# Nanobody substitutions against UPF0102 protein Msil_0293

The target is UPF0102 protein Msil_0293 from Methylocella silvestris.

Target sequence: MRDADDRRAALWQGRMAERAAILALRLKRYAILERGYRIHGGEIDIIARRGDTIAFVEVKARPTMDGALQSITPQKRRRICRAARVWLASHPYAAAMTLRGDAVFVAPWRWPHHVAAAVELDFG

Starting nanobody (VHH), numbered sequentially along the chain: EVQLVESGGGLVQPGRSLTLSCAASGFSVSGSSAGWYRQAPGKQRELVAAIRGSETRDADSVKGRFTISRDNAKNSIYLQMNSLRPEDTALYYCAAARYDSWESYWGQGTQVTVSS

Structure prediction before any mutation:
Amino acid sequence: MRDADDRRAALWQGRMAERAAILALRLKRYAILERGYRIHGGEIDIIARRGDTIAFVEVKARPTMDGALQSITPQKRRRICRAARVWLASHPYAAAMTLRGDAVFVAPWRWPHHVAAAVELDFG
Amino acid sequence: EVQLVESGGGLVQPGRSLTLSCAASGFSVSGSSAGWYRQAPGKQRELVAAIRGSETRDADSVKGRFTISRDNAKNSIYLQMNSLRPEDTALYYCAAARYDSWESYWGQGTQVTVSS
Repeated sequence: MRDADDRRAALWQGRMAERAAILALRLKRYAILERGYRIHGGEIDIIARRGDTIAFVEVKARPTMDGALQSITPQKRRRICRAARVWLASHPYAAAMTLRGDAVFVAPWRWPHHVAAAVELDFG
Repeated sequence: EVQLVESGGGLVQPGRSLTLSCAASGFSVSGSSAGWYRQAPGKQRELVAAIRGSETRDADSVKGRFTISRDNAKNSIYLQMNSLRPEDTALYYCAAARYDSWESYWGQGTQVTVSS
């Protein structure tokens, strides 16, 4: 497939994957605080809370759930951490809560796979 | 009425120490999450240190140098700043939020300037 067609399909899959990830998180009793949180140089797909935990969630759409799960790249990790620092500076109630970087893998006709602590957070 | 009042800022030389205080009224710090934030000119405000119960979090840029603490009897939060550097120059804010509330409270800020 050509790169432009792949990017357009990935955008559609990403929006559908985000909706699936939000549903899965809500069923696990997470409250959704942000969707598509973006700042200069960073973004987080979903920011969610359950009890004393804030989860900064990356959603990864896949064609299938077969095979090994991809790790989060160092570049993506840095963008997530940057956005998390900006979000935390505006939300003091979260500053001393447990902060966790998560991934949700989504494939068609499969239940989303939520991996807690898939992303190492760095707030320095 | 909820108030947070910072004090202890000032001009200090590099390598020296300073203690910031944050006196809370209108709520109990023992039932709250609290923290210190700083904002340097032209920069975004950033978390410096936070405390909730017995757990603390420090920004990597100040780890090993700054220590947050709480005195429940005095209803106060402190920031001990050691080995100060010019890049620590900023307006420092105390902030708090009760465990059962989304509402956050901010102090007015106290200036810390690290310079020869």

All structures and binding changes here are computational predictions, not laboratory measurements.

## 1. R52A

R52A, in CDR2, is predicted to impair binding relative to the starting design, which remains the parent. The binder's Arg52 forms a salt bridge with the target's Asp52, a loop residue that happens to share its number. Alanine has neither the charge nor the reach for this pairing, which may be why the variant cannot be placed reliably on the target.

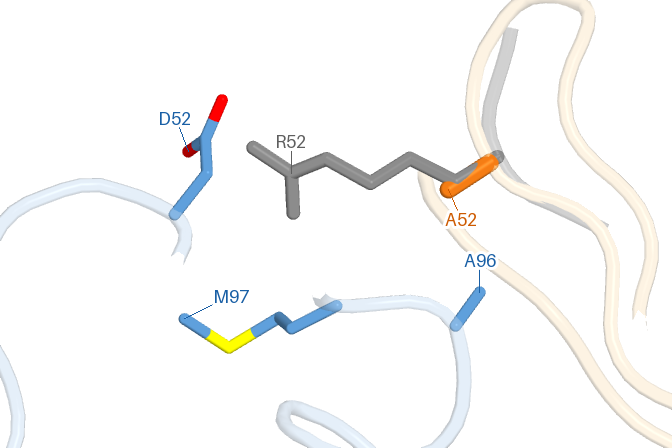
R52A overlaid on the parent's pose, with the old side chain gray, the new one orange, and target Asp52, Ala96 and Met97 blue. The close-ups each come from a single predicted structure, whose polar contacts are dashed; only those that persist from model to model count as bonds in the text.

## 2. S33F+I51L

Computed binding goes down with S33F+I51L. In the parent, Ser33 of CDR1 grazes target Pro92, Tyr93 and Ala96, while Ile51 of CDR2 only just reaches target Ala96. The variant's own contacts are uncertain. A phenyl ring may be too large for the serine's space, but its effect cannot be separated from that of the leucine.

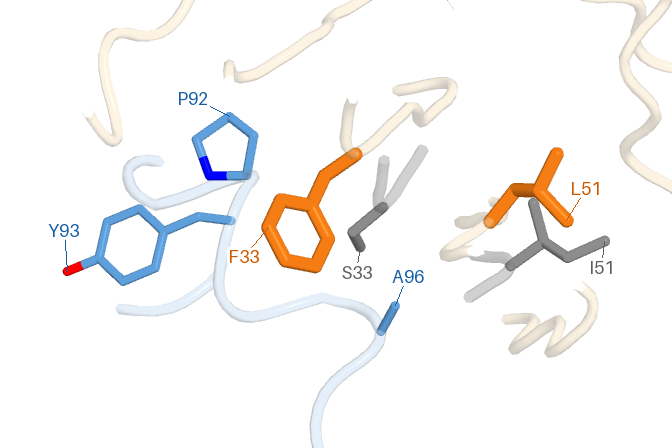
S33F+I51L beside target Pro92, Tyr93 and Ala96.

## 3. R57K+S104Y

R57K+S104Y is expected to reduce affinity. The parent's Arg57, in CDR2, hydrogen-bonds to the backbone of target Ala95 and Met97 and lies against target Leu99. Its Ser104, in CDR3, rests on target Pro92. No dependable arrangement emerges for the variant. Lysine keeps the charge but lacks arginine's flat array of hydrogen-bond donors, and tyrosine adds considerable bulk, so either could be responsible.

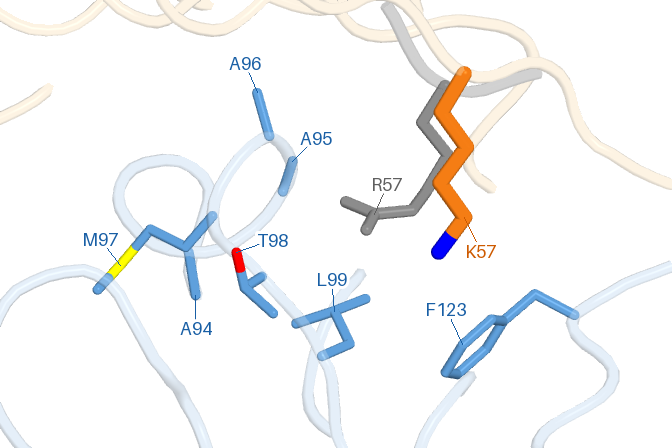
R57K overlaid on the parent's pose, near target Ala95, Met97, Leu99 and Phe123.

## 4. R57L

On its own, R57L is inferior by the score. Leucine could in principle meet target Leu99, but its side chain cannot replace arginine's hydrogen bonds to the target backbone. The model leaves the binding mode unresolved, suggesting that a nonpolar side chain is not enough here.

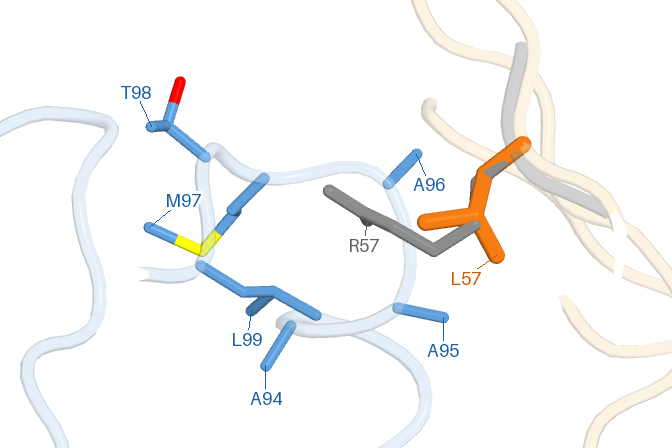
R57L overlaid on the parent's pose, alongside target Ala94 through Leu99.

## 5. A59R

A59R, in CDR2, is predicted to improve binding, and this variant becomes the parent. The binder's Ala59 brushes target Phe123, whereas the longer Arg59 lightly touches both Phe123 and Gly124 at the end of the target chain. Such faint contacts do not explain the gain well. One possibility is that a positive charge suits this tail, which carries Asp122 and the terminal carboxylate.

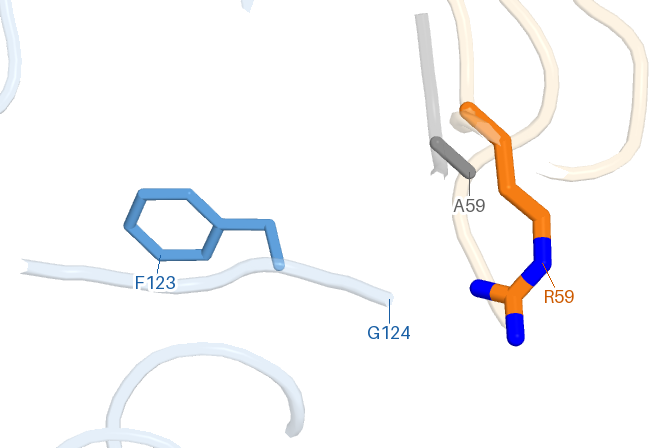
A59R beside target Phe123 and Gly124.

## 6. R57Q+R59Q

R57Q+R59Q is predicted to be severely damaging. It removes two positive charges from CDR2: the arginine bonded to the backbone of target Ala95 and Met97, and the one skimming the target's tail. Where the glutamines would sit is unclear. Glutamine can donate hydrogen bonds but is shorter and neutral. Earlier single substitutions favor arginine at each position, so both losses may contribute.

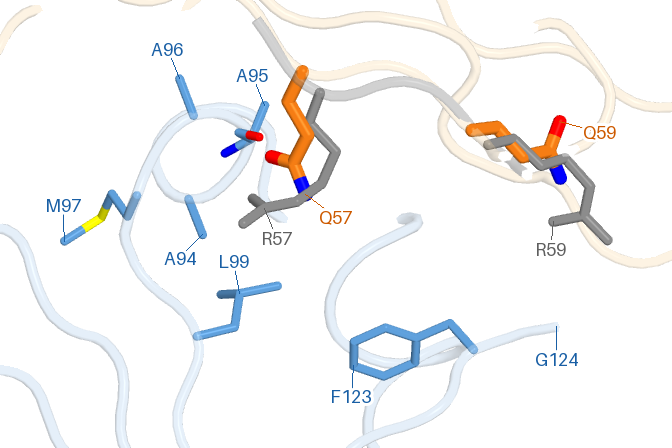
R57Q+R59Q with target Ala95, Met97, Leu99, Phe123 and Gly124.

## 7. R52N+S101V

With R52N+S101V, computed binding goes down sharply. The parent's Arg52 pairs with target Asp52 despite lying near the like charge of target Arg49, while Ser101 in CDR3 has no consistent partner. The variant yields no trustworthy complex. Loss of the salt bridge is the likelier cause, in line with R52A, although an effect of valine on the CDR3 loop cannot be excluded.

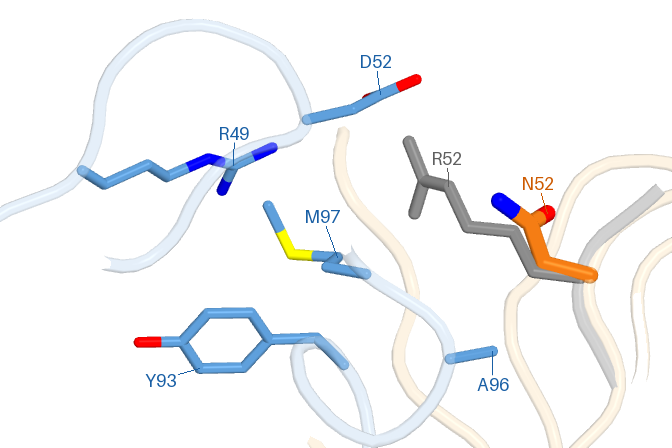
R52N overlaid on the parent's pose, near target Arg49, Asp52 and Ala96.

## 8. A95M

A95M is expected to reduce affinity greatly. The binder's Ala95, at the base of CDR3, sets its methyl group against Pro92 in a helical part of the target. With methionine, the model cannot settle on a placement. The longer side chain probably overfills a snug site, since the binder's Tyr37, Ser104 and Trp106 gather around the same proline.

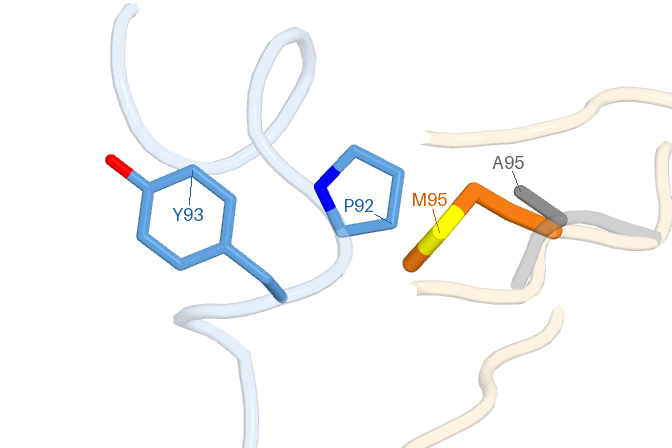
A95M overlaid on the parent's pose, next to target Pro92 and Tyr93.

## 9. R57F+A95V

By the score, R57F+A95V is far inferior to the parent. Phenylalanine cannot supply the hydrogen bonds that binder Arg57 gives the target backbone, and valine adds branching where alanine meets target Pro92. The new contacts cannot be read reliably. Both positions have already fared poorly under single substitutions, so either change may be at fault.

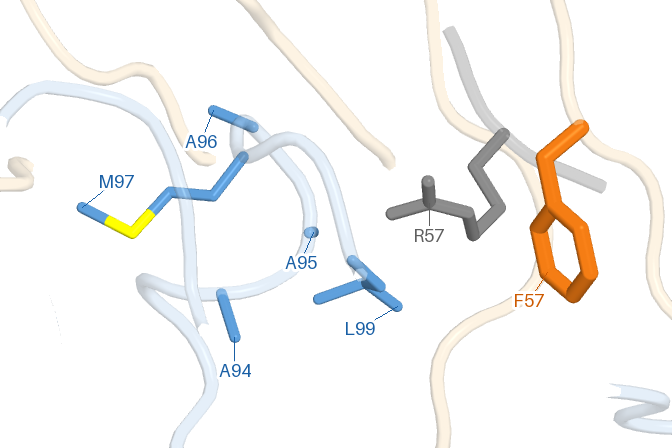
R57F with target Ala95, Met97 and Leu99.

## 10. S33L

S33L is predicted to impair binding severely. In the parent, Ser33 makes only glancing contact with target Pro92 and Tyr93. Leucine might seem a way to tighten that contact, yet the variant has no well-defined position on the target. Together with the earlier phenylalanine variant, this suggests that there is little room for a large nonpolar group.

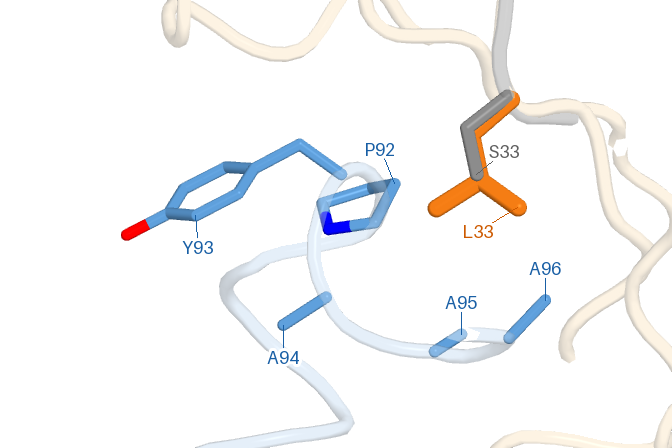
S33L overlaid on the parent's pose, facing target Pro92 through Ala96.

## 11. A50N

Computed binding goes down steeply with A50N. The binder's Ala50, in CDR2, sits against target Ala95 and Ala96, a meeting of small nonpolar groups. No convincing complex is obtained with asparagine. It plausibly holds the surfaces apart or buries an amide without suitable hydrogen-bond partners.

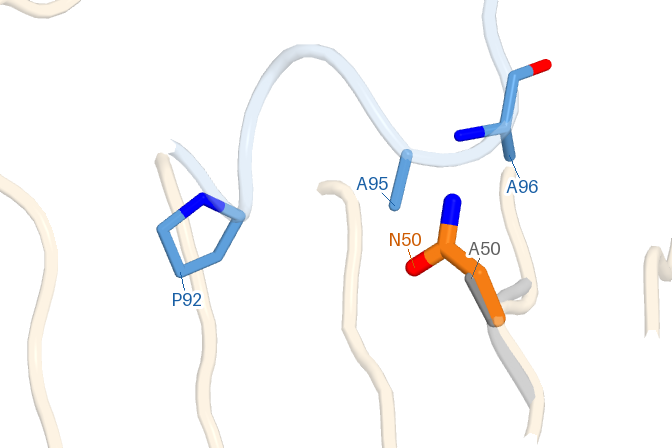
A50N overlaid on the parent's pose, near target Pro92, Ala95 and Ala96.

## 12. R57G+S104N

R57G+S104N is expected to reduce affinity substantially. Glycine removes the whole side chain that engages target Ala95, Met97 and Leu99, and may also loosen CDR2. Asparagine puts a larger polar group where serine meets target Pro92. The resulting geometry is uncertain, and the loss cannot be divided between the two.

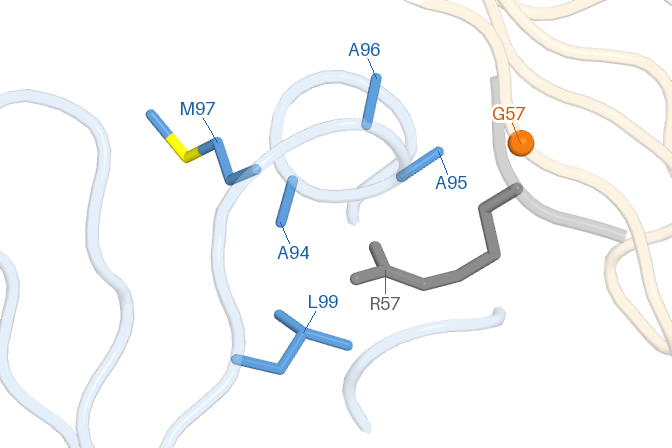
R57G beside target Ala95, Met97 and Leu99.

## 13. S104L

S104L alone is predicted to be highly damaging. The parent's Ser104 fits against target Pro92, while the leucine variant finds no reliable fit. Although proline is nonpolar, more hydrophobic bulk does not appear to help. Tyrosine and asparagine at this position also belong to losing variants, consistent with a preference for a small residue.

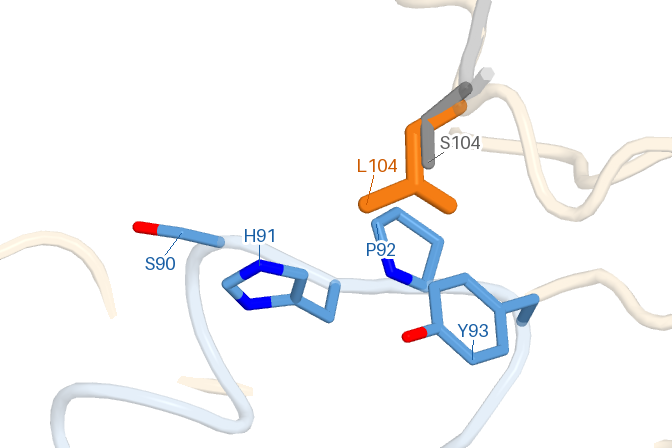
S104L overlaid on the parent's pose, alongside target Ser90 through Tyr93.

## 14. W102V

W102V is expected to enhance affinity greatly and is carried forward with A59R. The parent's Trp102, in CDR3, contacts target Leu33 and Tyr93. Val102 keeps only the Tyr93 contact, but the binder's Arg52 now also lies against target Ala96. Removing the bulky indole may let the nanobody seat more comfortably, so a side chain that touches more residues is not necessarily the better choice.

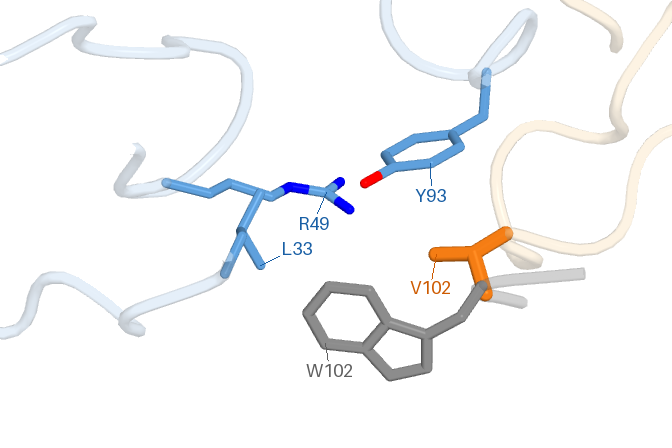
W102V with target Leu33, Arg49 and Tyr93.

## 15. A50F+A97M

A50F+A97M is far inferior to the new parent by the score. The binder's Ala50 lies against target Ala95 and Ala96, and its Ala97, in CDR3, against target Tyr93. Enlarging both leaves the binding mode undetermined. Crowding is a reasonable inference and agrees with A50N, but neither substitution is tested alone.

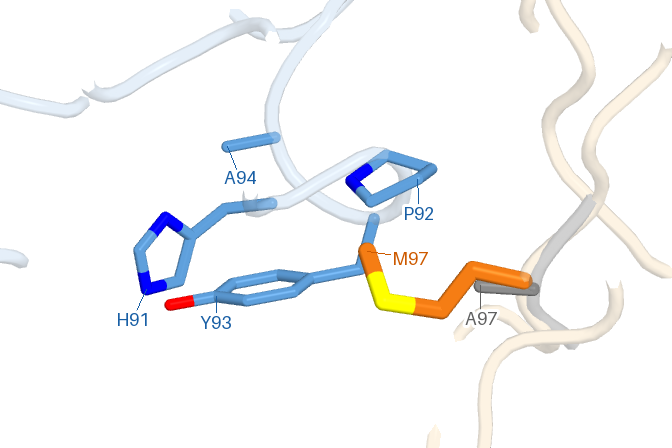
A97M overlaid on the parent's pose, near target His91 through Ala94.

## 16. E55R+D58Y

Computed binding goes up with E55R+D58Y, and both CDR2 substitutions are kept. The parent's Glu55 scarcely reaches target Ala96, whereas Arg55 hydrogen-bonds to that residue's backbone and forms a salt bridge with target Asp52. The binder's Asp58 has no stable contact, while Tyr58 brushes target Phe123, and framework Asp60 gains contact with the same ring.

The added salt bridge is an attractive explanation, and removing two negative charges may also suit a surface bearing Asp52 and Asp122. Because the substitutions come together, neither can be given the credit.

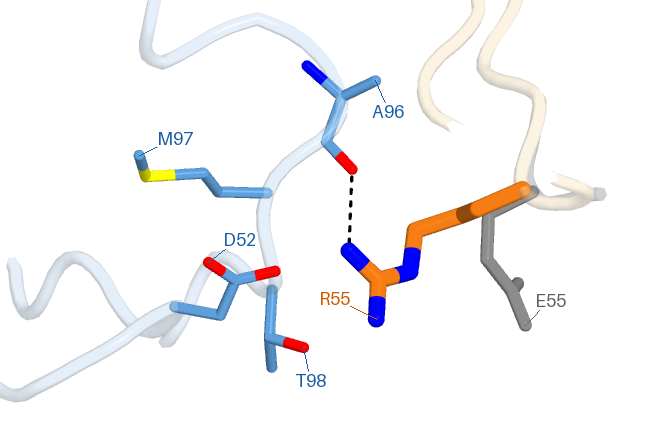
E55R with target Asp52, Ala96, Met97 and Thr98.

## The best design and what the target favors

The best design is E55R+D58Y+A59R+W102V. It is predicted to bind far better than the starting nanobody, and its interface is modelled with confidence.

Final sequence: EVQLVESGGGLVQPGRSLTLSCAASGFSVSGSSAGWYRQAPGKQRELVAAIRGSRTRYRDSVKGRFTISRDNAKNSIYLQMNSLRPEDTALYYCAAARYDSVESYWGQGTQVTVSS

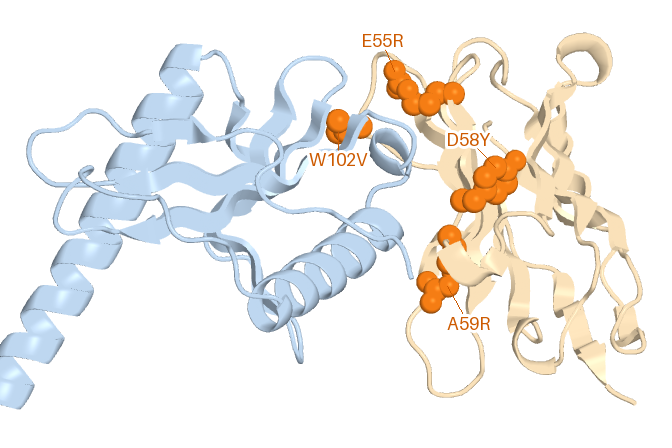
The whole final complex, with the target pale blue, the binder pale orange and side chains that differ from the start as orange spheres.

The predictions favor arginines in CDR2, where reach, charge and hydrogen-bond donors can all be used. The binder's Arg52 and Arg55 pair with target Asp52, and its Arg55 and Arg57 bond to the target backbone from Ala95 to Met97. Arg57 also lies against target Leu99 and Phe123. At the target's tail, arginine is favored over alanine at binder position 59, where it meets Gly124 in the final model. Framework Asp60 and Ser61 add hydrogen bonds to the tail's backbone, although Asp60 remains near the like charge of target Asp122.

Against the target stretch from Pro92 to Ala96, the predictions favor small binder side chains: Ser33, Ala50, Ala95, Ser104 and, on weaker evidence, Ala97. Valine is strongly preferred to tryptophan at binder position 102, beside target Tyr93. Framework Tyr37 and Trp106 contact target Pro92, and framework Leu47 contacts target Ala95, though no variant tests them.

The changes to avoid, by these predictions, are replacing the binder's Arg52 or Arg57 and enlarging the small residues that appear to let the two surfaces approach closely.